# Designing a minibinder for a single-strand binding protein

The target is a Bacillota protein of the single-strand binding protein family, possibly just one domain of it.

Target sequence: MKLFMISGRIKDIRTRISATQRSFLNMHISSSDGASYEISISYEHVFDNRPLEVGDSVMAKGQIISHESEDASGEVHLSYEFIADHITRY

Starting binder sequence: MTPKERKQIRLRKLAAFLYKFIKDYFDAVPSADDPKGVRDLAIHLLNIAKAIENGDPVDDLIRQVEEYGAGDIDPNAKLTAKSFVNVLRD

Here is the predicted structure of the unmutated complex.
Amino acid sequence: MKLFMISGRIKDIRTRISATQRSFLNMHISSSDGASYEISISYEHVFDNRPLEVGDSVMAKGQIISHESEDASGEVHLSYEFIADHITRY
Amino acid sequence: MTPKERKQIRLRKLAAFLYKFIKDYFDAVPSADDPKGVRDLAIHLLNIAKAIENGDPVDDLIRQVEEYGAGDIDPNAKLTAKSFVNVLRD
């Protein structure tokens, strides 16, 4: 299990529905070093307070989740998700 | 509110965030046998959180995190160190 913390400015926010029908808020965060990260956070973690907005400076922490999938030819592919469990404005 | 008071409120918010991240770090990496120094990053961050709580200077401690993140450590620890340095210096 790999942990992350990223900080930066929100550039985009949208809702995503997972394959298991769970609702997530997806956002792109642009850090000061020019890197951009897409993170996901469950709606359960964002509905308690004022909504996050594009332009907000935030810090987010959570887990990096890796996924393995096997295509029809038997080839294994890796993909990664940044799943936040806490995000706050700073 | 004065700029100094505003900064102190932000620093206390950052300390709370640091403690949450540090707890997850120690829960996820329960062993002292992490040779890439992931535990050491958590210790550096803990020192910063304690300094914020005590009202102690943090500049040298931030420099230590920055220097640690520039070394040969796990890429996610590098990202995390850089993110915290950016937030703490903002």
């Amino acid at each position: 299990m790999k942990l992350f913390m990223i900080s930066g400015r929100i550039k985009d926010i949208r809702t995503r529905i997972s394959a298991t029908q769970r609702s997530f808020l997806n956002m792109h965060i642009s850090s000061s070093d020019g890197a951009s990260y897409e993170i996901s956070i469950s709606y359960e973690h964002v509905f308690d307070n004022r909504p996050l907005e594009v332009g907000d400076s935030v810090m987010a922490k959570g887990q990096i989740i890796s996924h393995e999938s096997e295509d029809a030819s038997g080839e294994v592919h890796l993909s990664y998700e940044f799943i936040a469990d806490h995000i706050t404005r700073y | 509110m004065t700029p100094k008071e505003r900064k102190q409120i932000r620093l206390r918010k950052l300390a709370a965030f640091l403690y949450k991240f540090i707890k997850d770090y120690f829960d996820a990496v329960p062993s002292a046998d992490d040779p890439k120094g992931v535990r050491d990053l958590a210790i550096h961050l803990l020192n910063i959180a304690k300094a914020i709580e005590n009202g102690d200077p943090v500049d040298d401690l931030i420099r230590q995190v920055e220097e640690y993140g520039a070394g040969d450590i796990d890429p996610n620890a590098k990202l995390t160190a850089k993110s915290f340095v950016n937030v703490l210096r903002d």

All structures and changes in binding described here are computational predictions, unconfirmed by measurement.

## 1. Arg10→Ile

Problem: The starting binder is our template. What happens if its first helix takes the mutation Arg10→Ile?

Solution: A large predicted loss in binding. Arg10 rests against the target's Tyr90, and isoleucine has neither its reach nor its charge. The candidate cannot be placed reliably on the target, so its contacts are unknown. Arg10 stays.

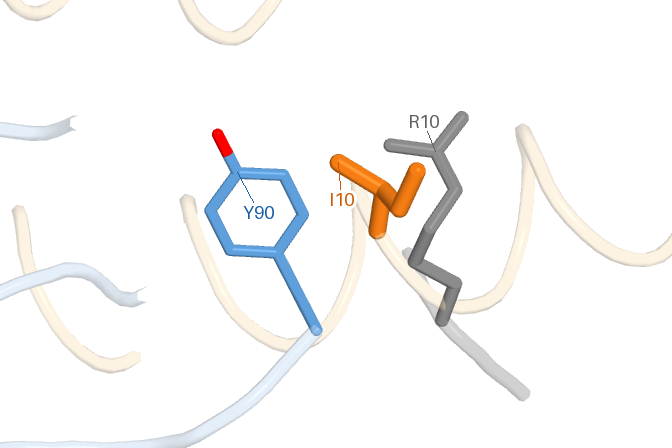
Arg10→Ile beside target Tyr90, with the old side chain in gray, the new one in orange and target residues in blue. The close-ups each come from a single predicted structure, whose polar contacts are dashed; the description keeps to bonds found in a majority of the models.

## 2. Phe84→Ile

Problem: How does Phe84→Ile, in helix 4, affect the binder?

Solution: It brings a predicted loss. Both side chains touch the target's Met5, but binder Thr80 loses its hydrogen bond to the Met5 backbone. Isoleucine's shape may shift the local fit, and the template is unchanged.

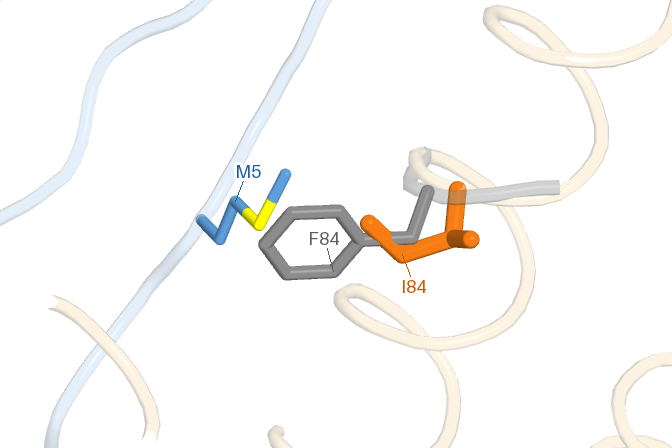
Phe84→Ile beside target Met5.

## 3. Lys20→Leu

Problem: What follows when Lys20→Leu makes a charged position in helix 1 hydrophobic?

Solution: A predicted loss, so lysine remains. Lys20 lies against the target's His86, whereas the leucine candidate has no dependable bound structure. A wholly nonpolar side chain may be a poor neighbor for that polar ring.

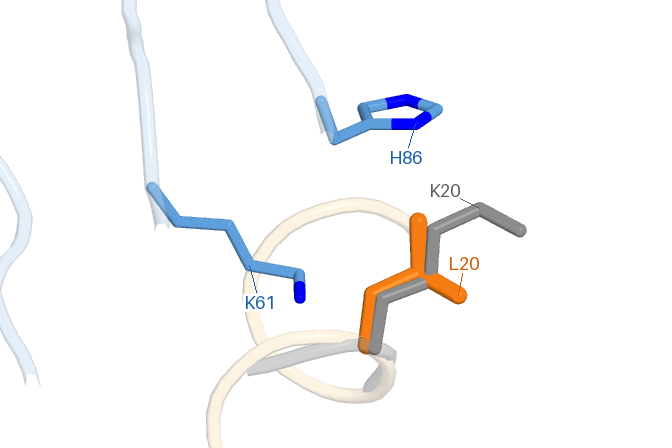
Lys20→Leu with target Lys61 and His86.

## 4. Phe17→His

Problem: Phe17→His exchanges one ring for another in helix 1. What should we expect?

Solution: The predicted loss is large. Phe17 nestles among the target's Met5, Met59, Ala60, Lys61, His86 and Thr88. Histidine is smaller and more polar, so it probably fills this site poorly and costs more to bury, though the candidate's placement is uncertain. We keep Phe17.

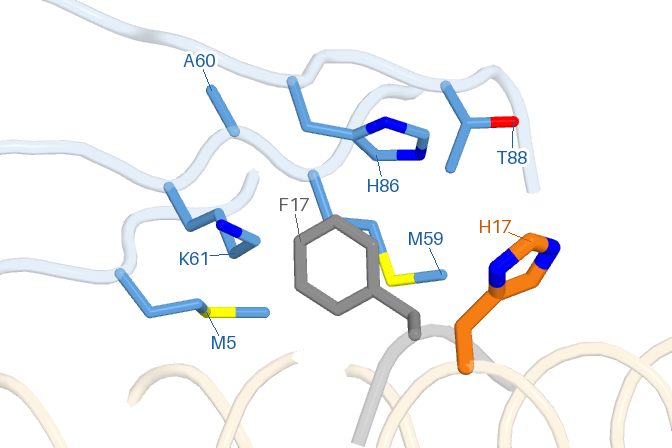
Phe17→His, overlaid on the template's pose, with target Met5, Met59, Ala60, Lys61, His86 and Thr88.

## 5. Thr80→Val

Problem: What does Thr80→Val do by swapping a hydroxyl for a methyl in helix 4?

Solution: It causes a large predicted loss and is set aside. Thr80 touches the target's Met5 and hydrogen-bonds to its backbone. No trustworthy complex emerges for valine, but a methyl pressed toward that polar backbone could crowd it while offering no bond in return.

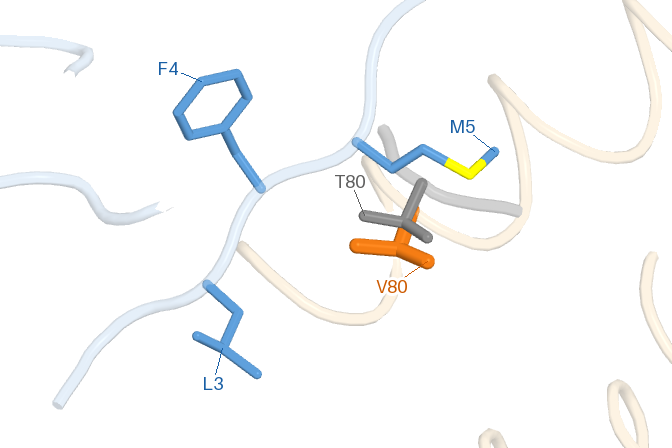
Thr80→Val with target Leu3, Phe4 and Met5.

## 6. Tyr25→Leu

Problem: How does helix 1 respond to Tyr25→Leu?

Solution: With a predicted gain. Tyr25 contacts the target's Leu3, while leucine meets Met1 instead. Elsewhere, binder Phe21 now reaches target Leu3, binder Val38 touches Met1, and binder Asp74 hydrogen-bonds to the Met1 backbone. The smaller side chain seems to let the target's N-terminus settle against the binder. This candidate becomes the template.

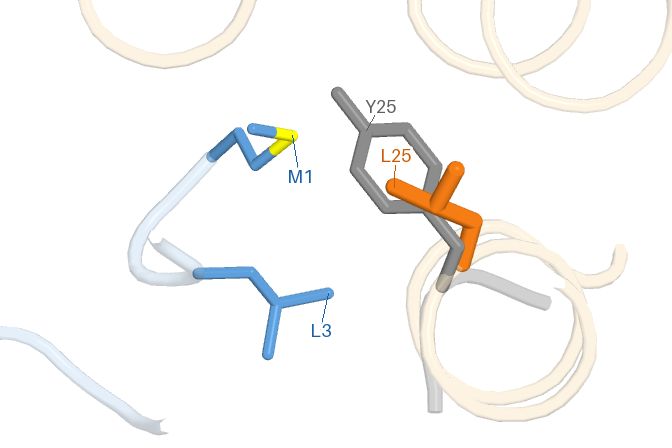
Tyr25→Leu with target Met1 and Leu3.

## 7. Arg10→Ile

Problem: With Leu25 in place, how does Arg10→Ile fare?

Solution: Again there is a large predicted loss. The template's arginine still leans on target Tyr90, and the candidate's binding geometry is again unresolved. Leu25 apparently cannot compensate, so Arg10 is retained.

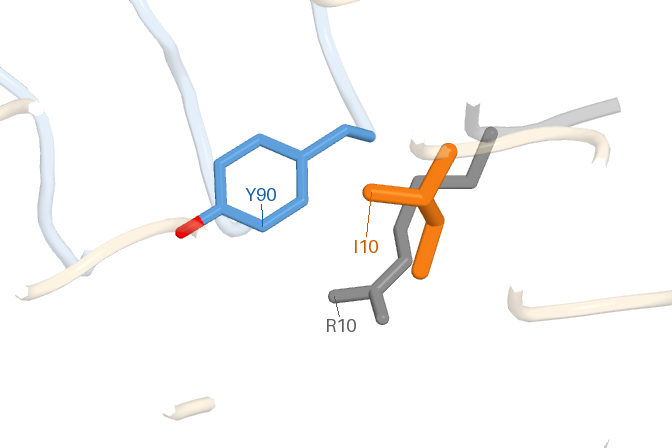
Arg10→Ile in the Leu25 template, beside target Tyr90.

## 8. Asp24→Val

Problem: What comes of removing a negative charge from helix 1 with Asp24→Val?

Solution: A large predicted loss. Asp24 touches the target's Leu3 and forms a salt bridge with its Lys61, despite the like-charged Asp85 nearby on the target. Valine's contacts cannot be assigned, but losing the bridge plausibly outweighs any relief from repulsion. Aspartate stays.

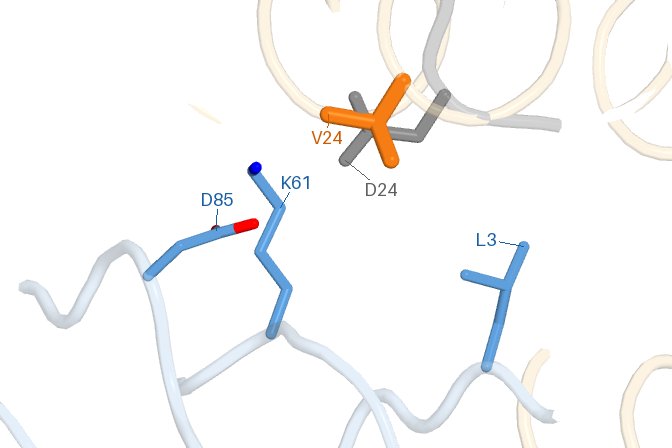
Asp24→Val with target Leu3, Lys61 and Asp85.

## 9. Lys20→Asn

Problem: Lys20→Asn introduces a short, neutral amide. Does predicted binding move?

Solution: Hardly at all, and the template stands. Lysine's contact with target His86 gives way to an asparagine contact with target Lys61. Set beside leucine, this suggests that polarity matters more here than positive charge.

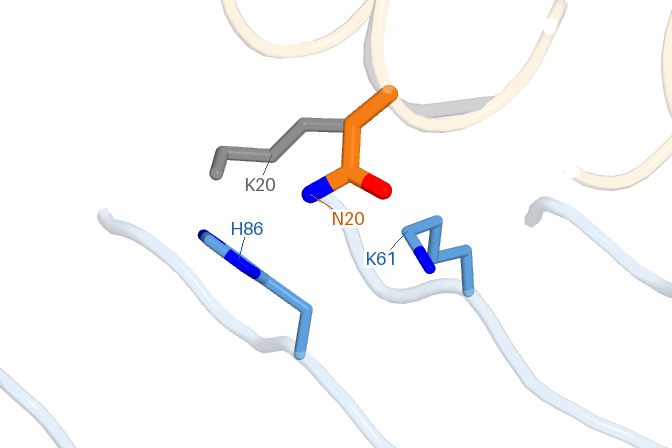
Lys20→Asn with target Lys61 and His86.

## 10. Asp24→Tyr

Problem: What if Asp24→Tyr supplies a ring tipped with a hydroxyl?

Solution: A large predicted loss results, and the mutation is dropped. Tyrosine cannot reproduce aspartate's salt bridge to target Lys61. Its bulk may also be awkward near target Leu3, although the modelled complex is too uncertain to tell.

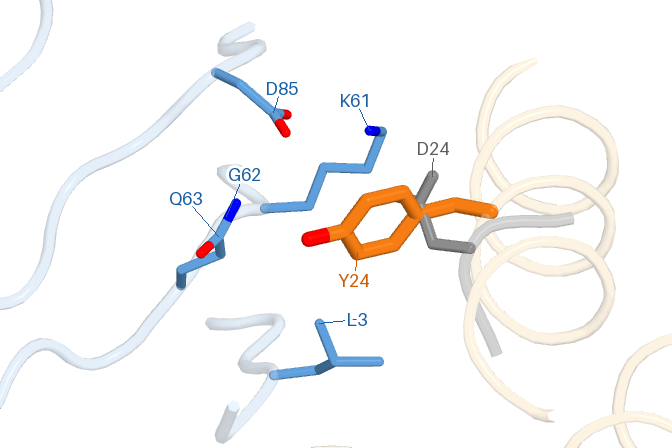
Asp24→Tyr with target Leu3, Lys61, Gly62, Gln63 and Asp85.

## 11. Lys20→Gln

Problem: How does the longer amide of Lys20→Gln compare with lysine?

Solution: Predicted binding is essentially unchanged. Where lysine rests on target His86, glutamine only grazes that residue and target Lys61. Close packing seems dispensable here, provided the side chain is polar. The template keeps Lys20.

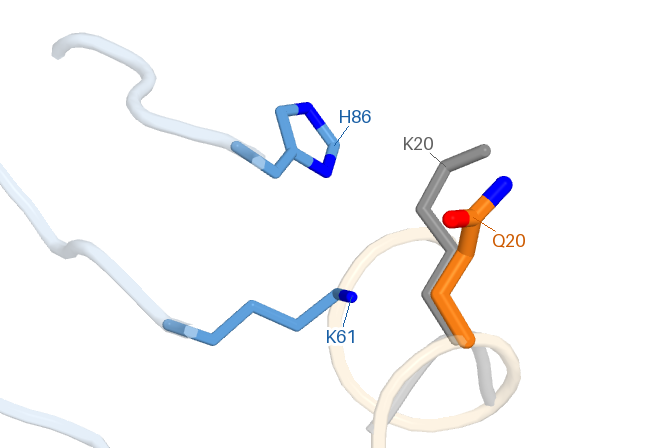
Lys20→Gln with target Lys61 and His86.

## 12. Arg10→Tyr

Problem: What is the effect of an aromatic ring introduced by Arg10→Tyr?

Solution: The candidate shows a large predicted loss and is discarded. One might picture the ring taking over arginine's contact with target Tyr90, but no convincing bound arrangement appears. Arginine's flexibility or charge may be what this position needs.

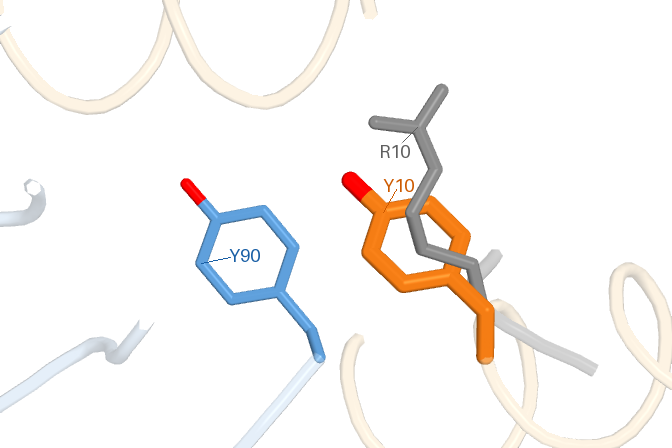
Arg10→Tyr beside target Tyr90.

## 13. Phe21→Leu

Problem: Phe21→Leu keeps this helix 1 position hydrophobic while making it smaller. What happens?

Solution: A large predicted loss. Phe21 spans the target's Leu3, Phe4, Met5 and Lys61, whereas leucine reaches only Met5 and Lys61. Binder Asp74 also loses its packing and hydrogen bond with target Met1, and binder Thr80 its bond to the Met5 backbone. The ring, which we keep, appears to brace the target's N-terminal stretch.

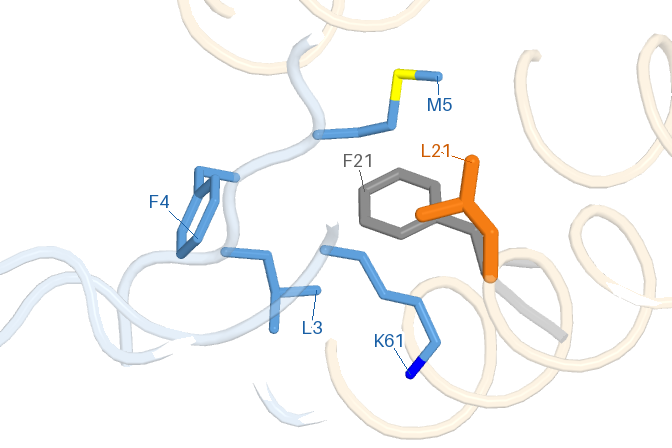
Phe21→Leu with target Leu3, Phe4, Met5 and Lys61.

## 14. Lys82→Tyr

Problem: Where does Lys82→Tyr, in helix 4, leave us?

Solution: With a predicted loss. Lys82 forms a salt bridge with Asp33 in a target loop, while tyrosine merely brushes target Tyr37. Binder Leu18 and Lys20 gain contacts with target Met5 and Lys61, respectively, and binder Ser83 trades its hydrogen bond to the Met5 backbone for one to Tyr37. Binder Lys13 loses its bond to the backbone of target Arg89, and binder Leu25 leaves target Met1. The new contacts apparently do not repay these losses, so Lys82 remains.

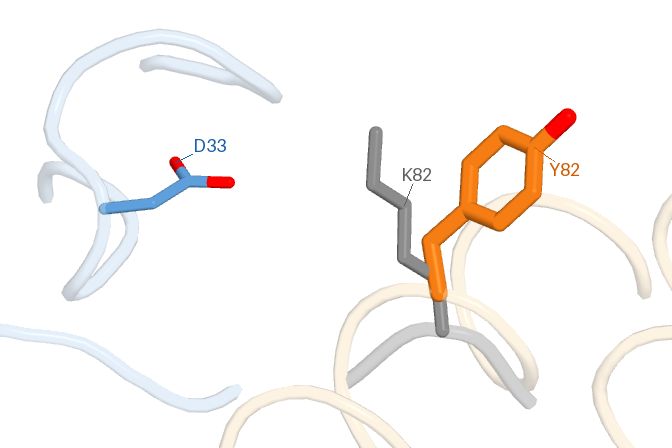
Lys82→Tyr beside target Asp33.

## 15. Thr80→Ala

Problem: What happens when Thr80→Ala trims the side chain to a methyl?

Solution: We get a predicted gain. Alanine still touches target Met5, although the hydrogen bond to its backbone is gone. Binder Lys20 picks up target Lys61, and binder Phe21 releases target Leu3. Since neither alanine nor valine has a hydroxyl, valine's trouble probably lies in its bulk. Ala80 joins Leu25 in the template.

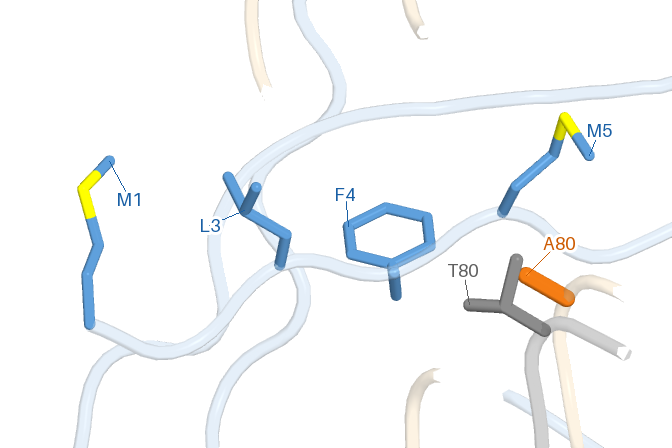
Thr80→Ala with target Met1, Leu3, Phe4 and Met5.

## 16. Asp24→Tyr

Problem: How does Asp24→Tyr behave now that the template carries Ala80?

Solution: It gives a predicted loss. Tyrosine lies against the target's Leu3, Lys61 and Asp85 and hydrogen-bonds to both charged residues, but the salt bridge to Lys61 is missing. That charge pair seems to be worth more than the added contacts, and Asp24 is retained.

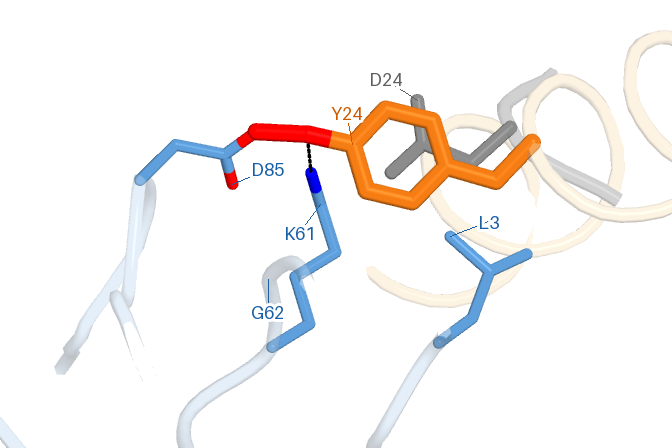
Asp24→Tyr in the Ala80 template, with target Leu3, Lys61, Gly62 and Asp85.

## 17. Asn86→Gln

Problem: Does lengthening a helix 4 amide through Asn86→Gln make a difference?

Solution: No appreciable change is predicted. Either amide hydrogen-bonds to the target's Ser32, which may explain the tie. A new hydrogen bond from binder Asp90 to target Tyr90 brings no evident benefit, so Asn86 stays.

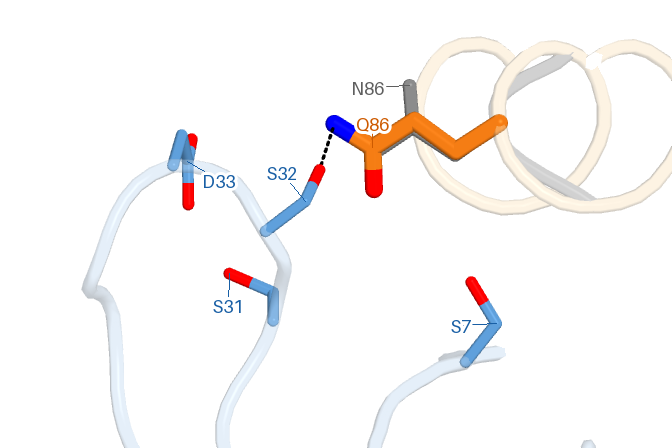
Asn86→Gln with target Ser7, Ser31, Ser32 and Asp33.

## 18. Arg10→Trp

Problem: What does the broad ring system of Arg10→Trp bring?

Solution: A large predicted loss. Arginine only skims target Tyr90 in this template and tryptophan packs against it, so the local contacts do not explain the result. Losing the charge may contribute, as may the disappearance of binder Ser83's hydrogen bond to the backbone of target Met5. We keep arginine.

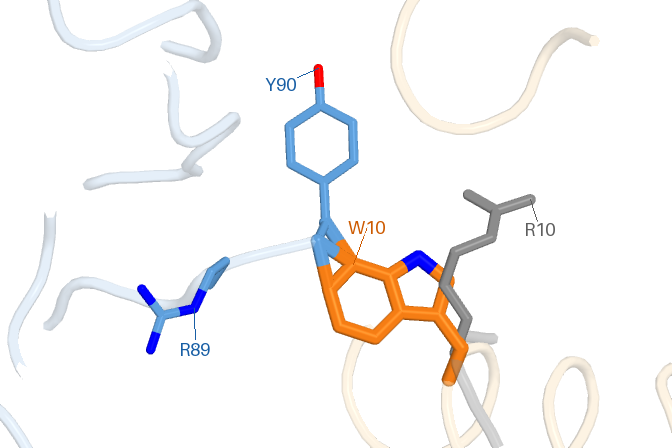
Arg10→Trp with target Arg89 and Tyr90.

## 19. Phe84→Val

Problem: Phe84→Val replaces a ring with a small branched side chain. How does it fare?

Solution: It yields a predicted gain and enters the template. Phenylalanine touches the target's Met5 and Met59 here, and valine only Met5, but binder Ser83 gains a hydrogen bond to the backbone of target Ser7. Valine may let helix 4 sit better against that strand. Isoleucine's earlier loss could reflect either its extra carbon or the different template.

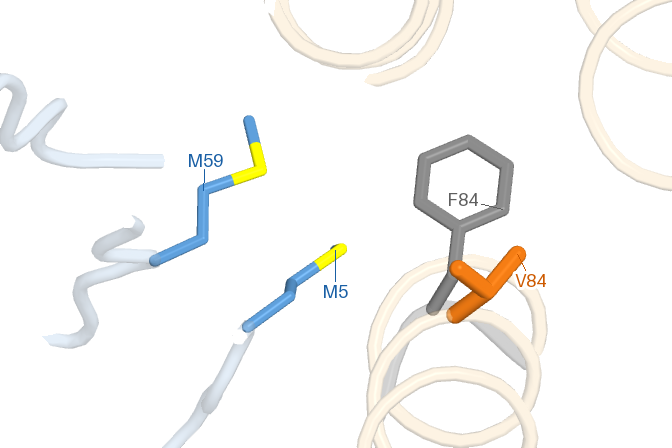
Phe84→Val with target Met5 and Met59.

## What this target wants from a binder

The best design carries Tyr25→Leu, Thr80→Ala and Phe84→Val. It shows a large predicted gain over the start, and its interface is modelled with confidence.

Final binder sequence: MTPKERKQIRLRKLAAFLYKFIKDLFDAVPSADDPKGVRDLAIHLLNIAKAIENGDPVDDLIRQVEEYGAGDIDPNAKLAAKSVVNVLRD

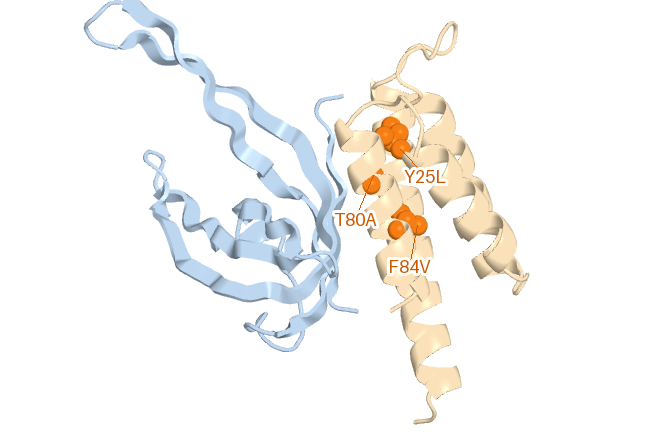
The final complex, with the target in pale blue, the binder in pale orange and the side chains that differ from the start as orange spheres.

In helix 1, the predictions favor Phe17 and Phe21 as aromatic anchors over the target's strands around Met5 and Lys61, with Leu25 against target Met1. In helix 4, they favor small side chains, Ala80 and, alongside it, Val84. These meet target Met5 while binder Ser83 hydrogen-bonds to that strand's backbone.

Around this core, the predictions favor charged binder residues: Asp24 opposite target Lys61, Lys82 opposite target Asp33, and Arg10 near target Tyr90. Binder position 20 accepts lysine or either amide, and position 86 either amide.

The changes to avoid, by these predictions, are shrinking the aromatic anchors, putting valine at position 80, and replacing these charged residues with aliphatic or aromatic ones, even when the replacement makes more contacts.